Nanobody design against a bacterial phosphopantetheine attachment domain

Our target is a bacterial phosphopantetheine attachment site domain, possibly one part of a larger protein. The site we are looking at spans helices and adjoining loops, and it mixes hydrophobic side chains with polar and charged ones. Structures and binding effects alike are computed here, and none has been measured.

Here is the target sequence: MRGSKPLADAERTQTEAAITALVSRALGDPQQPKPQPHDEFRALGLDSQSLVALIATVERQFGIQFGLDTPPEAFASIAQLTDEVRRLSSAQIAN

And here is the starting nanobody: QVQLQESGGGLVQAGGSLRLSCAASGRTDSLSKTGWFRQAPGKEREFVTAIGSSDGSTNYADSVKGRFTISRDNAKNTAYLQMNSLKPEDTAVYYCAGLVLILGGRSGAAVYWGQGTQVTVSS

The predicted pose of the binder on its target:
Amino acid sequence: MRGSKPLADAERTQTEAAITALVSRALGDPQQPKPQPHDEFRALGLDSQSLVALIATVERQFGIQFGLDTPPEAFASIAQLTDEVRRLSSAQIAN
Amino acid sequence: QVQLQESGGGLVQAGGSLRLSCAASGRTDSLSKTGWFRQAPGKEREFVTAIGSSDGSTNYADSVKGRFTISRDNAKNTAYLQMNSLKPEDTAVYYCAGLVLILGGRSGAAVYWGQGTQVTVSS
């Protein structure tokens, strides 16, 4: 590979790891394997109430607010949630 | 599935007050946020306010801060928009909207809309 991944990829990886930890807490089973970024939240066993609470926690931890216009796919997996968190962190900090 | 039923619109004089309600029914445990948009004649729909169902956090458009207050009764699954110090430029159709998180398919969420209620502020 020509050089390393971009620095933006390292920041994304850090954000993704933080969200993964939050998802693991929401699942509540310390014996469960670490969730993978592309695992759909439904397939991980996360119920609707837990997902709603997770999203509120993500907003608090990253200092963002998900809008009613958020792409619906943003809430399907850790990877997609990570992408939207990073997008909002850039936009809402400038505001 | 979530259904949103709005109420409370009407005609009011400038400086007056109205209270809108948005009652949610169906799978309300997946309702993450409830809020209002408005659309005045000849304009694009614009965000007014939203409230988080889990933590009660609120967000307001600058044009309504200090005059409008959103609240929620979790037992009734109902959001309320108290509109005070109304101005003619607040005249619009107000739409309740709900962000519903979906644990299936490739979409992780959907937005559901109420029918809209007319608010008219006379000078």

Residues are numbered sequentially along each chain, without an antibody numbering scheme. At the start, the binder's CDR3 loop lays Leu99, Leu101, Leu103 and Ala109 against the target. In CDR1, Arg27 hydrogen-bonds to target Ser48 and Lys33 pairs with target Glu59, while framework Phe37 rests on target Leu68. Each mutant is made from, and compared with, the best design so far, which we call the working design.

1. We begin with Leu99Val, in CDR3, which is computed to be unfavorable. Leucine rests against target Phe75, and with valine the complex cannot be modelled reliably. The shorter side chain may fail to reach the ring, but we have no new contacts to check.

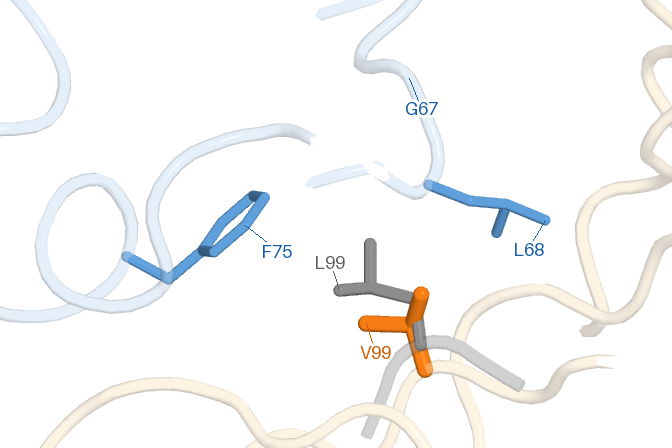
Leu99Val near target Gly67, Leu68 and Phe75, with the old side chain gray, the new one orange and target residues blue. Throughout, dashed lines are the polar contacts of just the one model drawn; the text follows the consensus of the predictions, so the two can differ.

2. Gly35Ser + Arg106Phe scores far below the working design. Gly35, in CDR1, only grazes target Leu68, and Arg106, in CDR3, lies at the edge of target Glu73 and Ala76. The mutant has no dependable placement on the target, and we cannot divide the blame between its mutations.

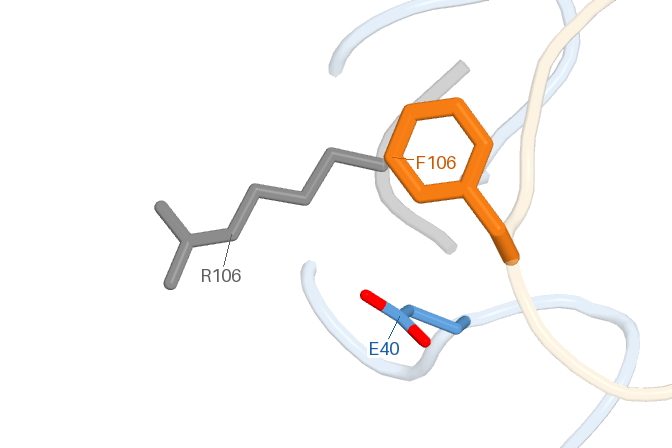
Arg106Phe laid onto the earlier design's pose, with target Glu40.

3. Asp29Ser, in CDR1, leaves predicted binding about the same. Aspartate brushes target Ser48, Gln49 and Val52, whereas serine settles against Gln49. That closer contact brings no clear benefit, so we keep aspartate.

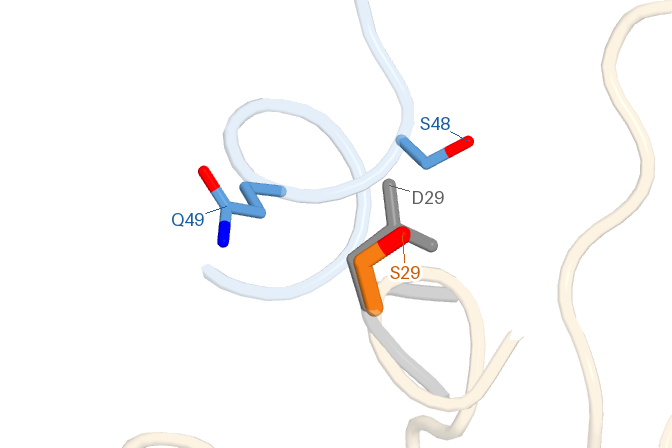
Asp29Ser with target Ser48 and Gln49.

4. Leu99Phe is a poorer predicted binder. Like leucine, the new ring meets target Phe75, but binder Ala109 loses its packing against target Pro72. Perhaps the extra bulk nudges that part of CDR3 out of place.

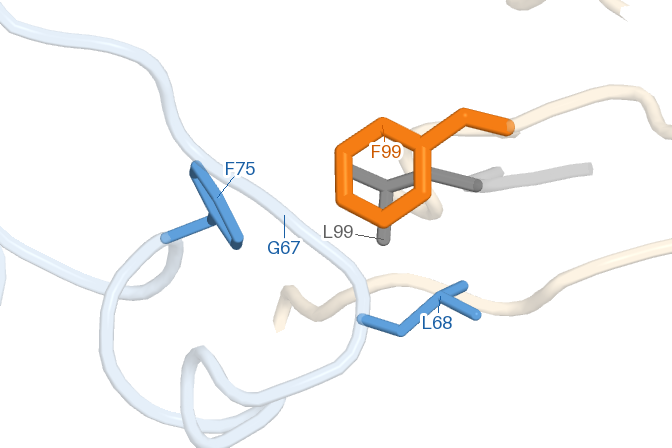
Leu99Phe with target Gly67, Leu68 and Phe75.

5. For Asp55Glu, in CDR2, the predicted effect is neutral. Aspartate sits near another negative charge, target Glu59, while glutamate makes no consistent contact. Escaping that apparent repulsion is not enough, and aspartate stays.

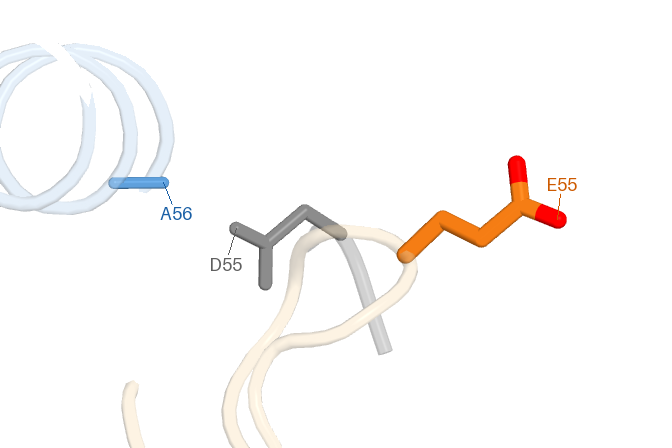
Asp55Glu with target Ala56.

6. Leu101Phe is predicted to weaken binding. Both side chains touch target Leu51, Val52, Ile55 and Phe75, but in the mutant, binder Leu103 loses target Phe41. The patch seems to accept an aromatic ring only at a cost to neighboring packing.

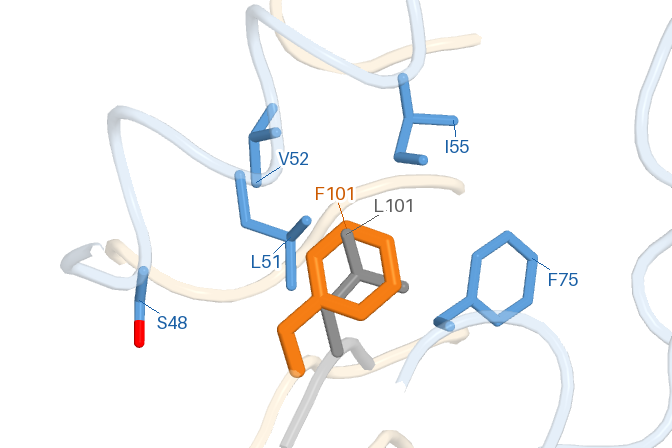
Leu101Phe with target Leu51, Val52, Ile55 and Phe75.

7. Ala109Ser, in CDR3, is computed to be favorable and gives us a new working design. Serine keeps the backbone hydrogen bond with target Pro72 and the contact with target Phe75, but gives up alanine's packing on the proline. A hydroxyl may suit a partly exposed position, though the contacts do not explain the gain.

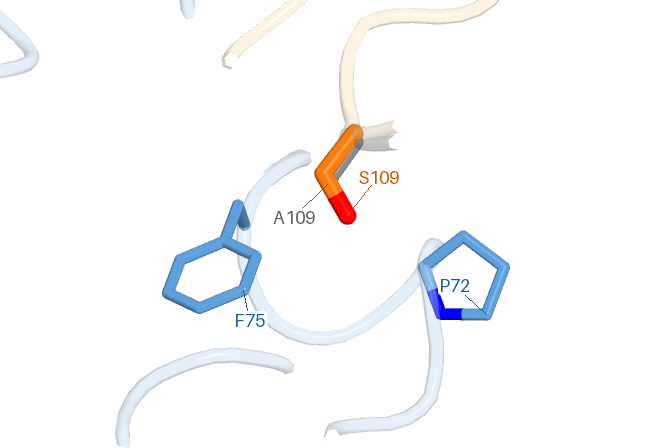
Ala109Ser with target Pro72 and Phe75.

8. With Leu101Arg, the predicted effect is strongly negative. Leucine sits among target Leu51, Val52, Ile55 and Phe75, and arginine yields no trustworthy complex. The likely problem is the cost of burying a charge among hydrophobic side chains.

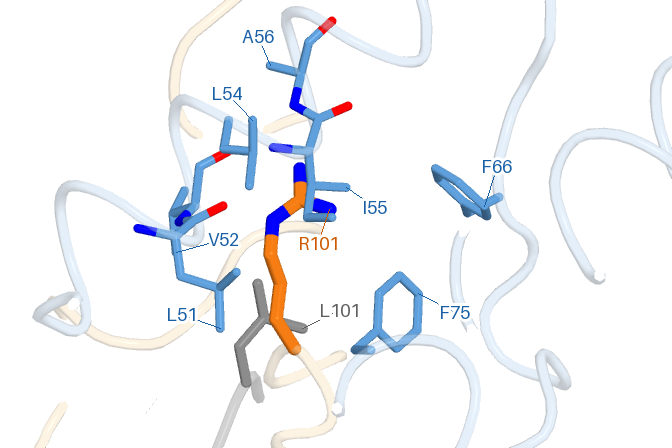
Leu101Arg laid onto the earlier design's pose, with target Leu51, Val52, Ile55 and Phe75.

9. Leu31Ile + Leu99Tyr is a far poorer predicted binder. Beforehand, Leu31 in CDR1 skims target Val52 and Leu99 leans on target Phe75; afterward, the binder's placement is uncertain. The other results at position 99 make tyrosine a suspect, but this pair does not isolate it.

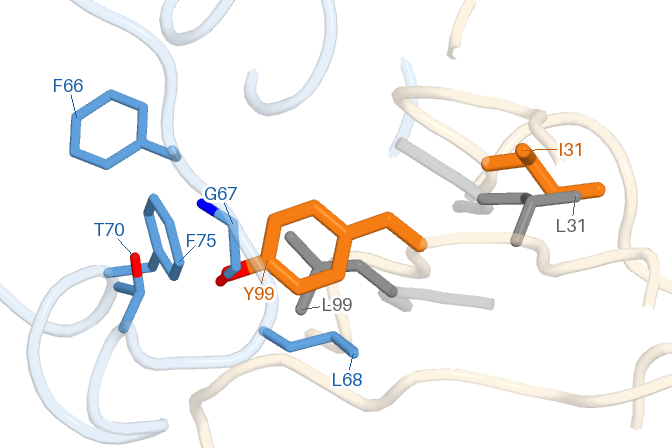
Leu31Ile + Leu99Tyr with target Phe66, Leu68, Thr70 and Phe75.

10. Gly108Ser, in CDR3, scores about level with the working design, where glycine lightly touches target Pro72, Phe75 and Ala76. Serine hydrogen-bonds to the backbones of target Pro72, Ala74 and Phe75, and lies against Glu73, Phe75 and Ala76. Binder Val111 also gains target Leu68, but binder Leu99 loses target Phe75. The gains and the loss may cancel, and we keep glycine.

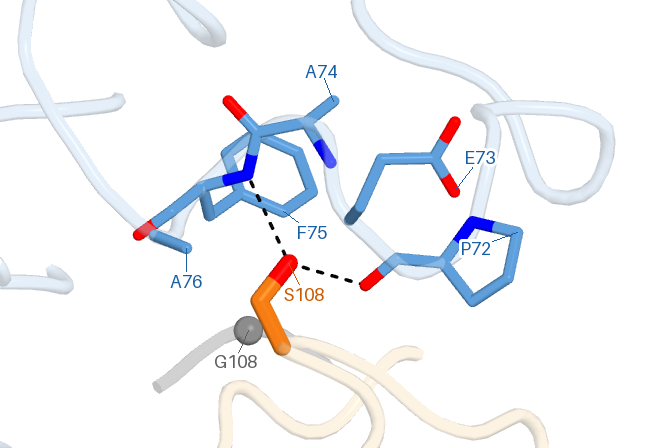
Gly108Ser with target Pro72 through Ala76.

11. Gly35His + Gly108Asp is computed to be unfavorable. Both glycines make only slight contact. Histidine now presses on target Leu68, as do binder Val111 and Trp113, and binder Ser32 reaches target Val52, but aspartate finds no lasting partner. Meanwhile, binder Leu99 loses target Phe75, and binder Ser109 loses its backbone hydrogen bond with target Pro72. These losses plausibly outweigh the new packing, and either mutation could be responsible.

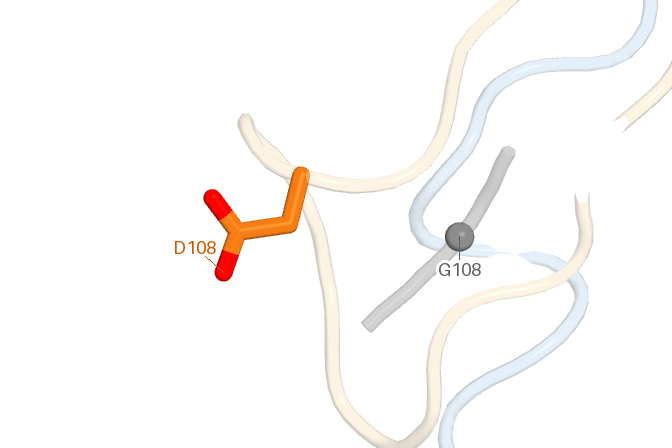
Gly108Asp with the old binder laid onto the new pose and no target residue close enough to draw.

12. Ser57Arg, in CDR2, is predicted to strengthen binding, and it joins Ser109 in the working design. Serine hardly reaches target Glu59 and Gln65, whereas arginine lies along Gln65 and hydrogen-bonds to the backbone of target Ile64. Binder Asp55 trades a salt bridge with target Arg60 for packing on target Ala56, and binder Val111 gains target Leu68. The longer reach probably helps.

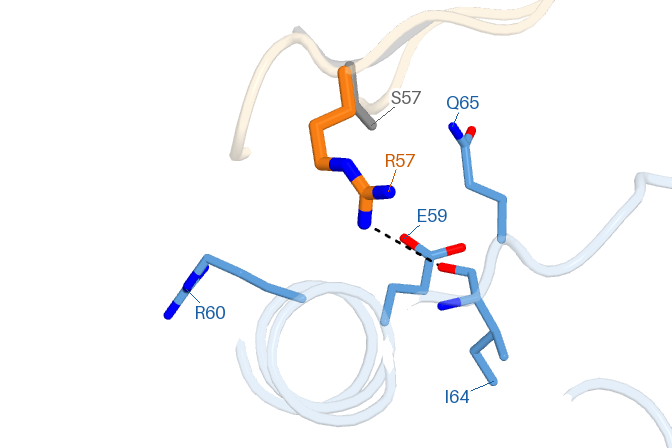
Ser57Arg with target Glu59, Arg60, Ile64 and Gln65.

13. Gly108Pro makes little difference to predicted binding. Glycine's light contacts disappear, and binder Ser109 loses both its hydrogen bond with target Pro72 and its packing on target Phe75. Elsewhere in the binder, Ser32 gains target Val52, Leu101 gains a backbone hydrogen bond to target Ser48, and Leu103 exchanges target Ser48 for Leu46. This looks like an even trade, and glycine remains.

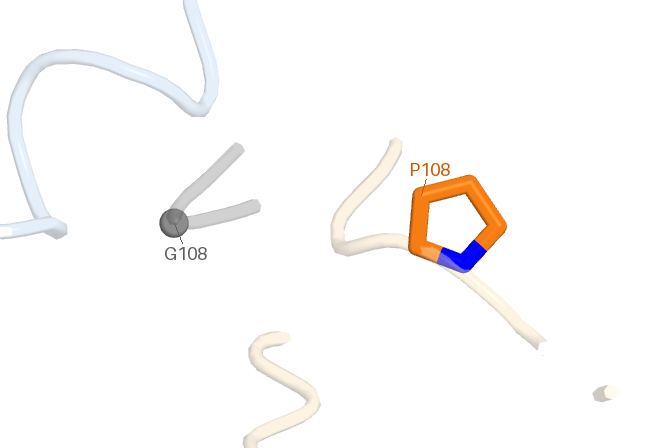
Gly108Pro with the old binder laid onto the new pose and no target residue near enough to show.

14. Arg57Tyr is computed to be roughly neutral. Tyrosine gives up the bond to target Ile64 but keeps target Gln65 and adds packing on target Arg60. Binder Lys33 gains a hydrogen bond to Gln65 as binder Thr58 loses one, binder Asp55 regains its salt bridge, and binder Leu103 reaches target Leu46. Arginine stays, though the tie suggests that reach matters more here than charge.

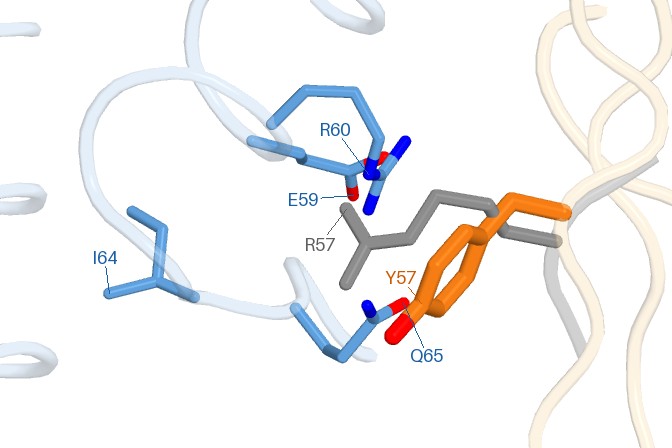
Arg57Tyr with target Glu59, Arg60, Ile64 and Gln65.

15. Lys33Thr, in CDR1, is predicted to weaken binding greatly. Lysine forms a salt bridge with target Glu59, and it both lies against target Phe66 and hydrogen-bonds to its backbone. No reliable arrangement emerges with threonine, presumably because a short, uncharged side chain cannot do those jobs.

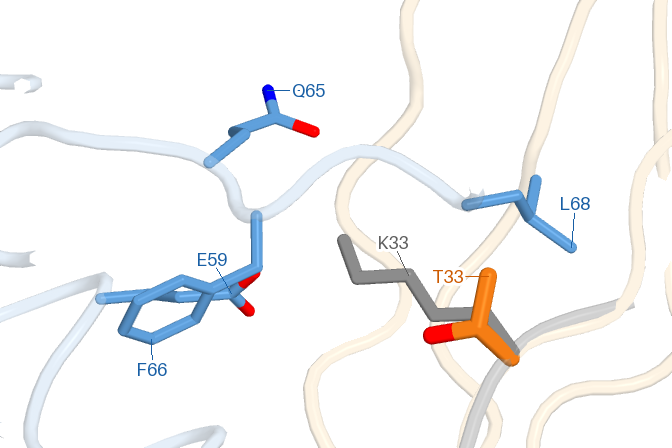
Lys33Thr laid onto the earlier design's pose, with target Glu59, Gln65, Phe66 and Leu68.

16. Gly52Ser + Ser107Leu scores above the working design, and we keep both mutations. Position 52, in CDR2, goes from no regular contact to grazing target Ala56. In CDR3, Ser107 only brushes target Pro72, while leucine packs against both Pro72 and Glu73. Binder Arg106 gains a salt bridge with target Glu73, and binder Leu103 adds target Leu46. Binder Asp55 leaves target Ala56 and the like charge of Glu59, and binder Val111 loses target Leu68. Leucine's packing is a tempting explanation, but neither mutation is tested alone.

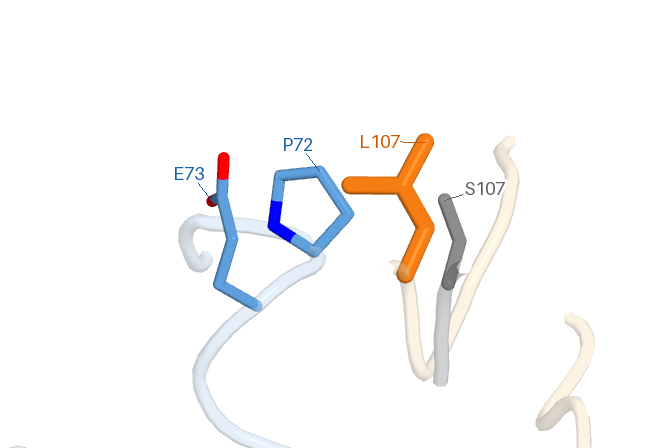
Ser107Leu with target Pro72 and Glu73.

The best design overall therefore carries Gly52Ser + Ser57Arg + Ser107Leu + Ala109Ser. It is a far better predicted binder than the starting nanobody, and its interface is modelled with confidence.

Here is its sequence: QVQLQESGGGLVQAGGSLRLSCAASGRTDSLSKTGWFRQAPGKEREFVTAISSSDGRTNYADSVKGRFTISRDNAKNTAYLQMNSLKPEDTAVYYCAGLVLILGGRLGSAVYWGQGTQVTVSS

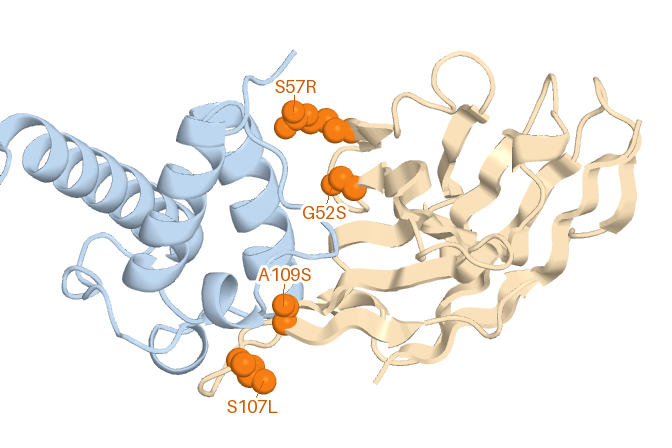
The final complex, with the target pale blue, the binder pale orange and side chains that differ from the start as orange spheres.

So what does this target want? The predictions favor a core of CDR3 leucines: Leu99 on target Phe75, and Leu101 among target Leu51, Val52, Ile55 and Phe75. Binder Leu103 packs broadly around target Phe41 and Leu46, although it is never varied. Beside that core, they favor a long, positive side chain at binder position 33, facing target Glu59 and Phe66.

At the edges, they favor a side chain at binder position 57 that reaches target Gln65, either arginine or tyrosine, and serine over alanine at 109. They also favor binder Leu107 against target Pro72 and Glu73, at least in the company of binder Ser52. Binder positions 29, 55 and 108 tolerate the single mutations tried, without clear gain.

The predictions argue against shrinking or enlarging binder Leu99, putting an aromatic ring or a positive charge at 101, and replacing Lys33 with a short, neutral residue. Both pairs that replace binder Gly35 also fare poorly, though its own role is unresolved. And we should be wary of judging by new contacts alone, since a gain in one place often comes with a loss in another.